The target was a DUF5753 domain-containing protein.

Target sequence: MLRVLIPDVAEKHHPAWAEEYVKLQAEALALHSYCTHFLHGLLQTEEYADAVFGSVRQSMEADEIERSVQARLATQLLLTRKPACRMTFVLEEPVLRRKMGGQAVWEGQLRNLLKLSELHNLQLQIMPLTRETHAGMDGPMTLLETPEHHTIGYVAGQQGSYFLTEPDDISIMSHRYGTIRSQALDAEASRALIQRLLTGEA

Starting minibinder sequence: MSTAEWLEEKFGKKVAEAFIQLMEDLKKKAEEEGREPTLSEAFDIVDRLAEEFNLSKDEKFILYHQAAAHIAPELLLNI

Binding was never measured, and all structures and outcomes described here were computed predictions.

With N78D, the complex seemed more tightly bound in the model. Binder Asn78, in the C-terminal loop, had hydrogen-bonded to target Arg72, Tyr154 and Ser161. Aspartate retained a backbone bond to Tyr154, lay against target His40 and hydrogen-bonded to both His40 and the Gly41 backbone. These donors may have suited a carboxylate better than an amide, and the swap was kept.

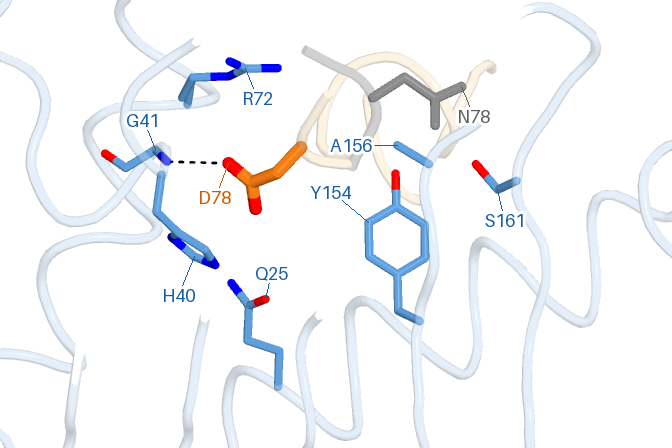
N78D, with the old side chain gray, the new one orange and target residues, including His40, Gly41 and Tyr154, blue. Dashes in these pictures mark polar contacts in a single prediction; the description keeps to bonds found in a majority of the models.

The predicted affinity conferred by F43Y/F61A/A69L exceeded that of the best design so far. In binder helix 3, Tyr43 preserved the packing against target Arg67 and Ser68 and added a hydrogen bond to Ser68. In helix 4, Ala61 still met target Gln70, while Leu69 rested on target Glu19, Val22 and Lys23, a patch alanine had scarcely reached. All three swaps were carried forward, their individual contributions unresolved.

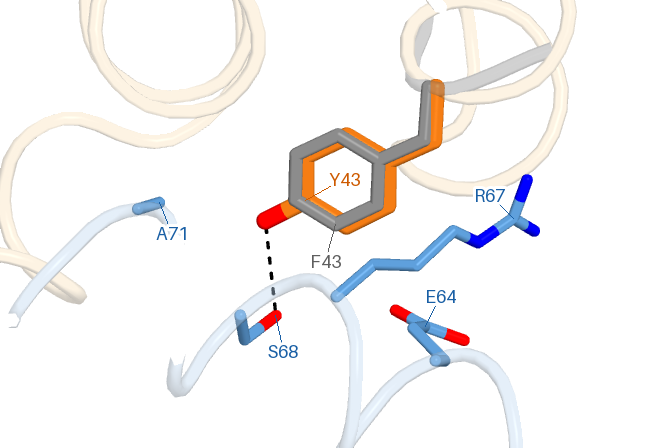
F43Y beside target Glu64, Arg67, Ser68 and Ala71.

L77M in the binder was predicted to perform on par with the best design so far. Like leucine, methionine fitted against target Ala18, Tyr21, Tyr154 and Phe163, suggesting that this largely aromatic pocket accepted either hydrophobic chain. An added backbone hydrogen bond to target Arg72 brought no evident advantage, and leucine stayed.

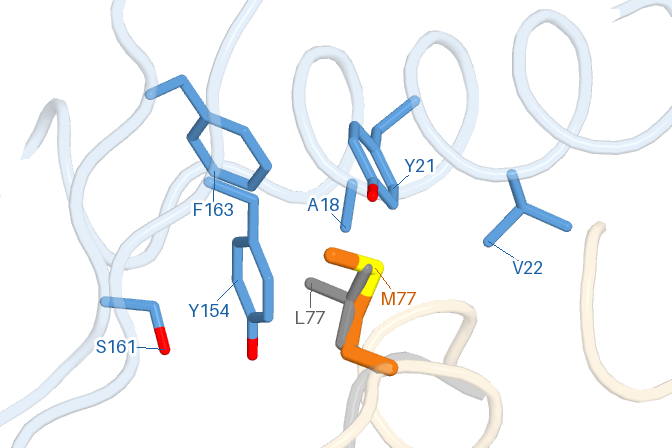
L77M among target Ala18, Tyr21, Tyr154 and Phe163.

Our model suggested that L76Q hindered recognition of the target. Leu76 of the binder loop had nestled against target Val22 and Ala71, whereas glutamine made only glancing contacts. The binder shifted, and its Ile62 left target Leu77. A polar amide was probably a poor match for this nonpolar patch.

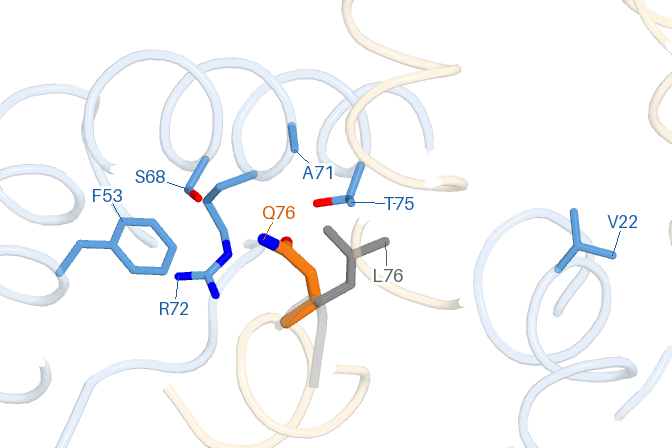
L76Q near target Val22, Phe53, Ala71 and Arg72.

In silico, the affinity of D47Y/Y64E/E74Y declined steeply relative to the best design so far. Binder Asp47 had formed a salt bridge with target Arg67, and binder Tyr64 had covered target Arg67, Gln70 and Ala71, while Glu74 in the loop had made little contact. Removing both the charge pair and the aromatic surface was a plausible cause, but the variant could not be placed reliably, leaving its contacts unknown.

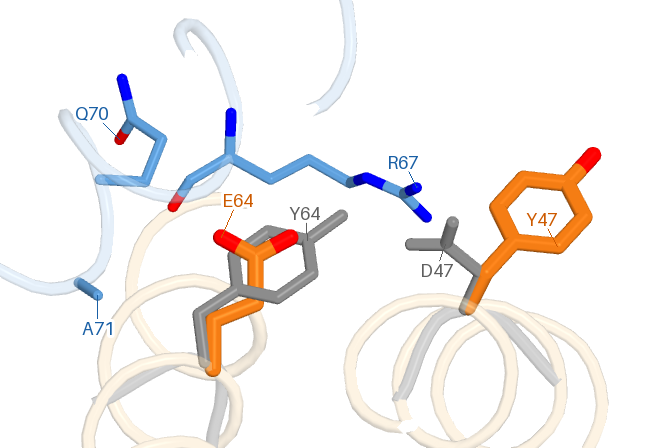
Y64E and D47Y overlaid on the earlier design's pose, with target Arg67, Gln70 and Ala71.

For variant P73D, computed target affinity was far lower than for the best design so far. Binder Pro73, near the start of the terminal loop, had sat against target Ala18 and Glu19. Aspartate instead paired with target Arg57 in an altered pose that lost helix 4 contacts. The new salt bridge apparently could not replace proline's packing or its restraint on the backbone.

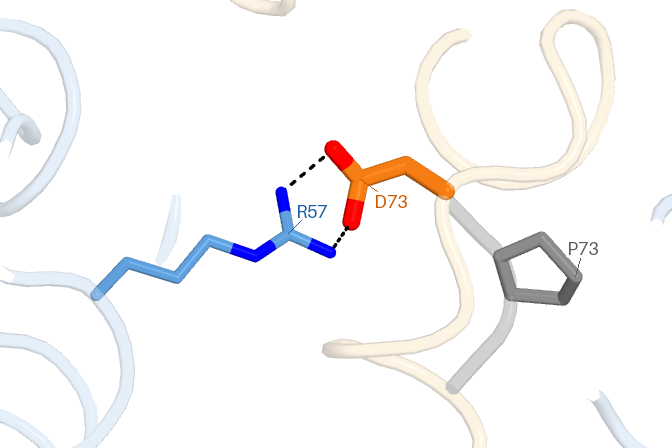
P73D with target Arg57, the earlier binder superimposed on the variant's pose.

With I62L, the modelled complex seemed about as tightly bound as the best design so far. Ile62 in binder helix 4 had leaned on target Leu77, whereas its isomer only grazed that residue and Ala74. Close packing here therefore appeared dispensable, although isoleucine was retained.

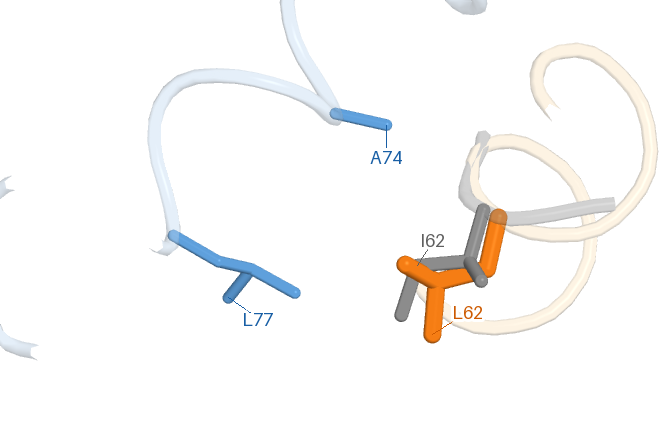
I62L facing target Ala74 and Leu77.

The affinity expected from L77P trailed that of the best design so far by a wide margin. Proline gave up binder Leu77's packing in the pocket of target Ala18, Tyr21, Tyr154 and Phe163, and the binder moved. Its short ring probably could not fill the space that leucine and methionine had occupied, and may also have distorted the loop.

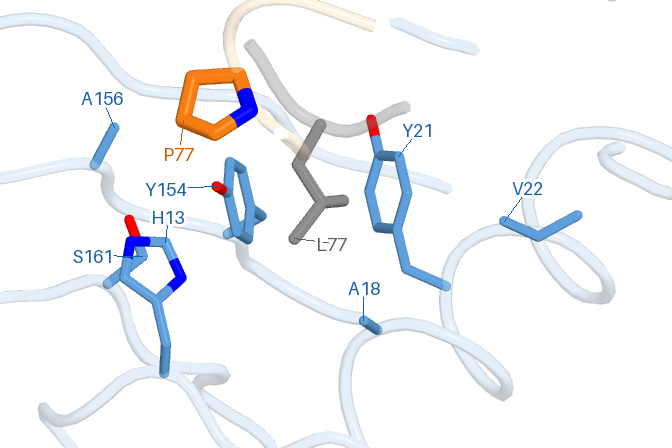
L77P near target Ala18, Tyr21, Val22 and Tyr154.

L69M in the binder gave predicted binding comparable to the best design so far. Methionine lay against the same target residues as leucine, Glu19, Val22 and Lys23, consistent with two side chains of similar bulk being interchangeable here. The swap was not adopted.

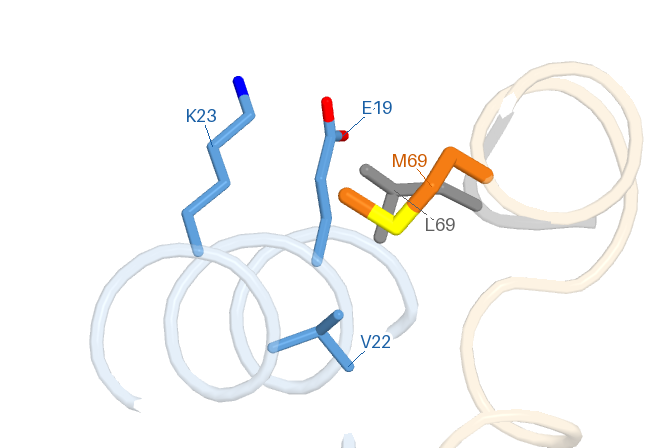
L69M beside target Glu19, Val22 and Lys23.

Our model suggested that L75Y had little effect on target recognition. This binder loop position exchanged contact with target Phe53 for Met60, while keeping its packing on Arg57 and its backbone hydrogen bond to Arg72. One hydrophobic contact seemingly offset the other, and leucine remained.

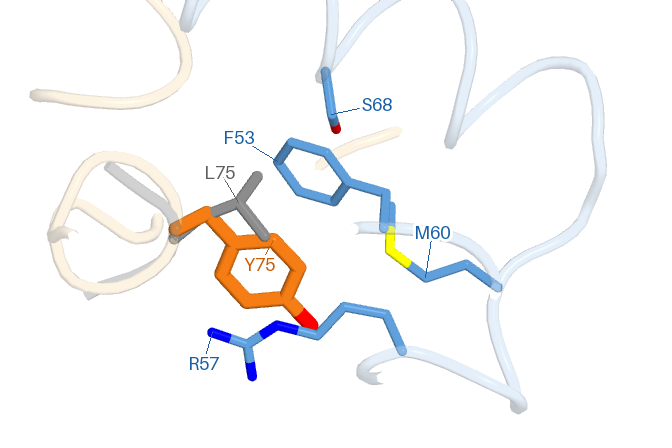
L75Y among target Phe53, Arg57, Met60 and Ser68.

In silico, the affinity of E74W was on par with the best design so far. Binder Glu74 had only brushed target Ala18 and Arg57, and tryptophan settled against target Pro15. That contact may have been too peripheral to matter, and the swap was set aside.

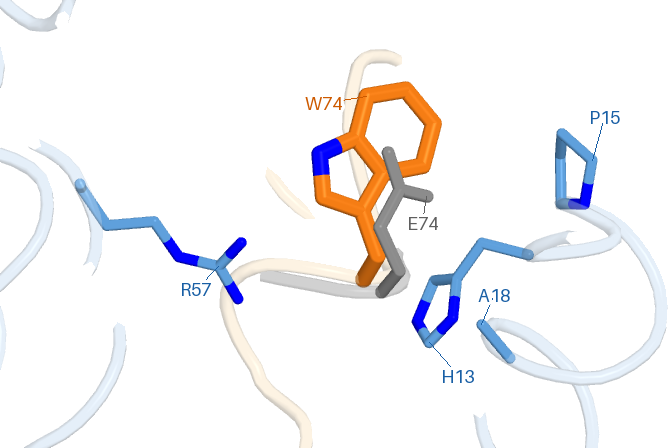
E74W near target His13, Pro15, Ala18 and Arg57.

Variant D44E/P73R/I79Y had much lower predicted affinity than the best design so far. Binder Glu44 lost aspartate's salt bridge to target Arg67, and binder Arg73 lost proline's contacts with target Ala18 and Glu19; neither found a stable partner. The terminal Tyr79 did engage target Phe38, which isoleucine had only skimmed. No swap was isolated, although the result echoed the earlier replacement of Pro73.

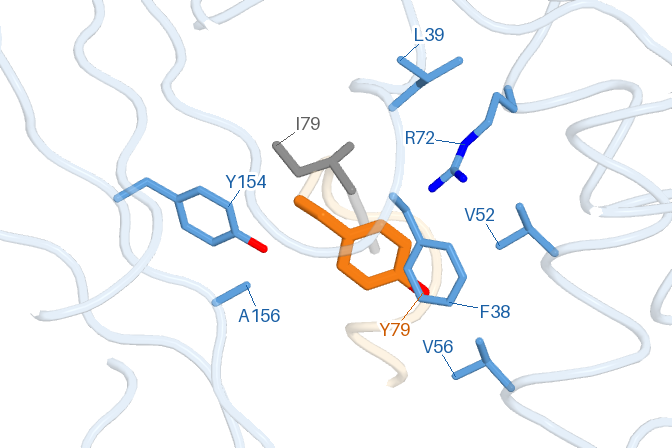
I79Y with target Phe38, Val52, Val56 and Tyr154.

With L76N, the complex seemed far more loosely bound in the model. Asparagine abandoned target Val22 and Ala71 and, in a displaced pose, made only faint contact around target Arg57 and Tyr154. Together with the glutamine round, this pointed to a need for hydrophobic bulk at binder position 76.

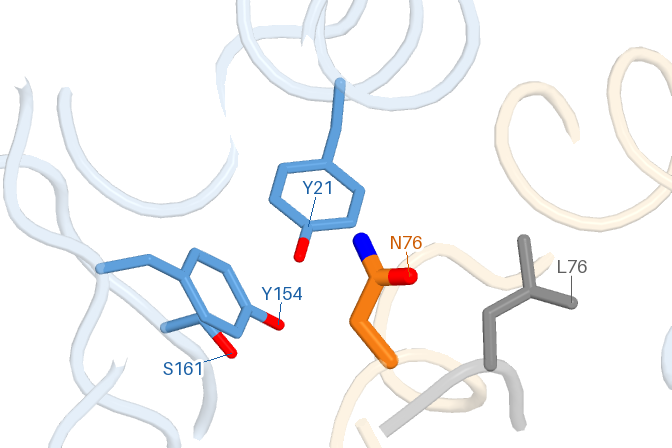
L76N with target Tyr21, Tyr154 and Ser161, the earlier binder superimposed on the variant's pose.

The computed affinity conferred by L69E roughly equalled that of the best design so far. Binder Glu69 brought a like charge close to target Glu19 but still lay against Val22 and Lys23. Its methylene groups may have supplied enough packing, with the nearby lysine tempering the repulsion. Leucine was kept.

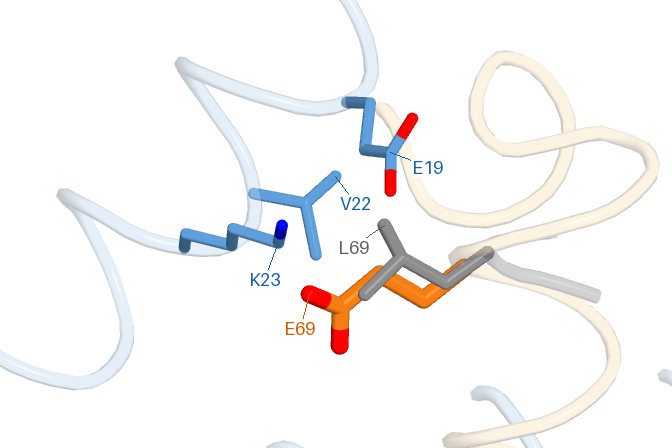
L69E beside target Glu19, Val22 and Lys23.

A61S in the binder was expected to be about level with the best design so far. Serine maintained the helix 4 contact with target Gln70 and added a hydrogen bond to it. Such bonds often gain little because they replace bonds to water, which may have applied here. Alanine stayed.

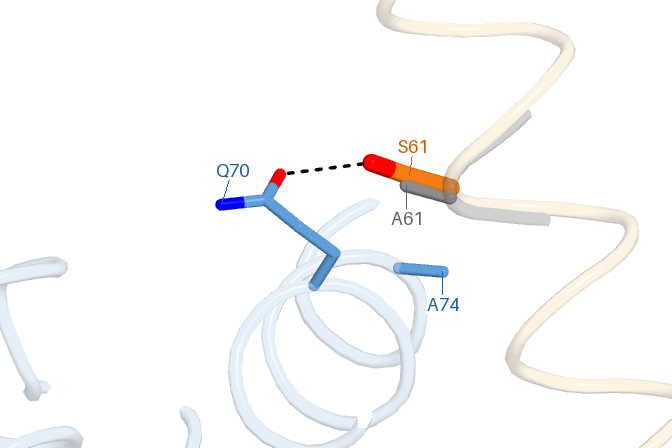
A61S facing target Gln70 and Ala74.

Our model suggested that Y64F/E74M/D78E impaired recognition of the target. Binder Phe64 kept tyrosine's packing partners, and Met74 reached target Ala18. Binder Glu78 engaged target His40, Gly41 and Tyr154, whereas Asp78 only grazed Tyr154 in the model of the best design so far. Binder Leu75 lost contact with target Arg57, but overall the contacts did not readily explain the decline.

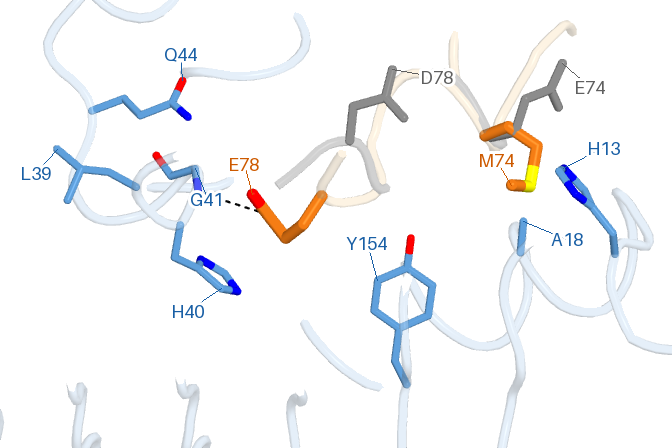
D78E and E74M with target Ala18, His40, Gly41 and Tyr154.

In silico, the affinity of K29L improved over the best design so far, and the swap was kept. Neither residue at this site in binder helix 2 made lasting contact with the target. Elsewhere, binder Trp6 gained packing and a hydrogen bond with target Glu27, binder Phe11 met target Leu77, and binder Lys57 lost its salt bridge to target Glu46. The effect was presumably indirect, perhaps through the arrangement of the binder's helices.

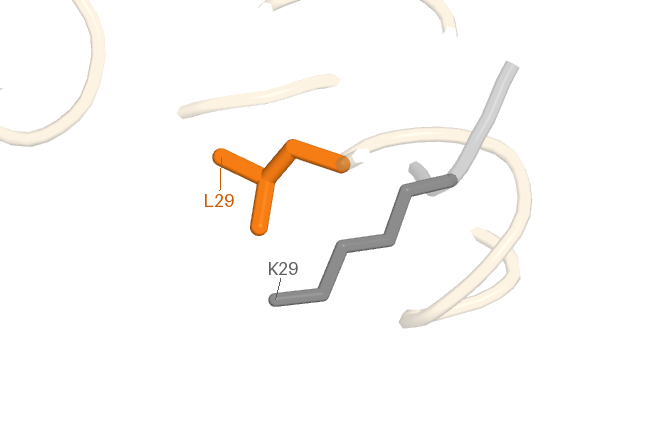
K29L, with no target residue near enough to be drawn.

The best design overall combined K29L/F43Y/F61A/A69L/N78D and was predicted to bind far better than the starting design, with a confidently modelled interface.

Final sequence: MSTAEWLEEKFGKKVAEAFIQLMEDLKKLAEEEGREPTLSEAYDIVDRLAEEFNLSKDEKAILYHQAALHIAPELLLDI

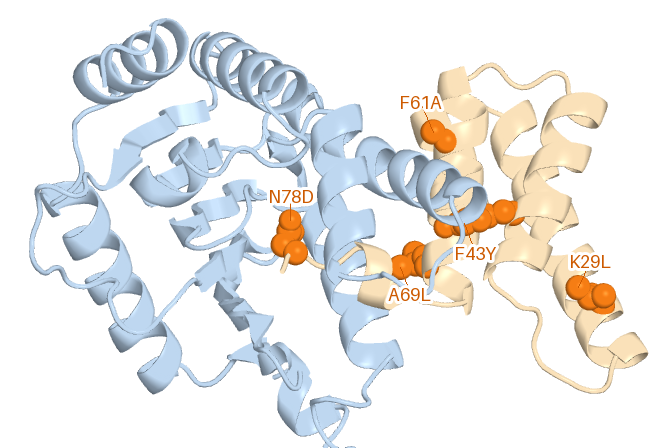
The whole final complex, with the target pale blue, the binder pale orange and side chains differing from the start as orange spheres.

The predictions favored a binder anchored by its C-terminal loop: proline at 73 against target Ala18 and Glu19, leucine at 76 against target Val22 and Ala71, and leucine or methionine at 77 in the pocket around target Tyr21 and Tyr154. Aspartate was preferred to asparagine at 78, near target His40 and Gly41. Along the binder's helices, the favored design paired Asp44 and Asp47 with target Arg67 and laid Tyr43 and Tyr64 on the same target helix, although these positions were only ever changed in combination. Leucine at 29 helped from outside the interface.

Binder positions 61, 62, 69, 74 and 75 tolerated the single swaps tried, but a new contact there did not by itself raise predicted affinity. The predictions disfavored polar amides at 76, proline at 77 and replacement of Pro73, as well as combined swaps that disturbed the acidic residues facing target Arg67.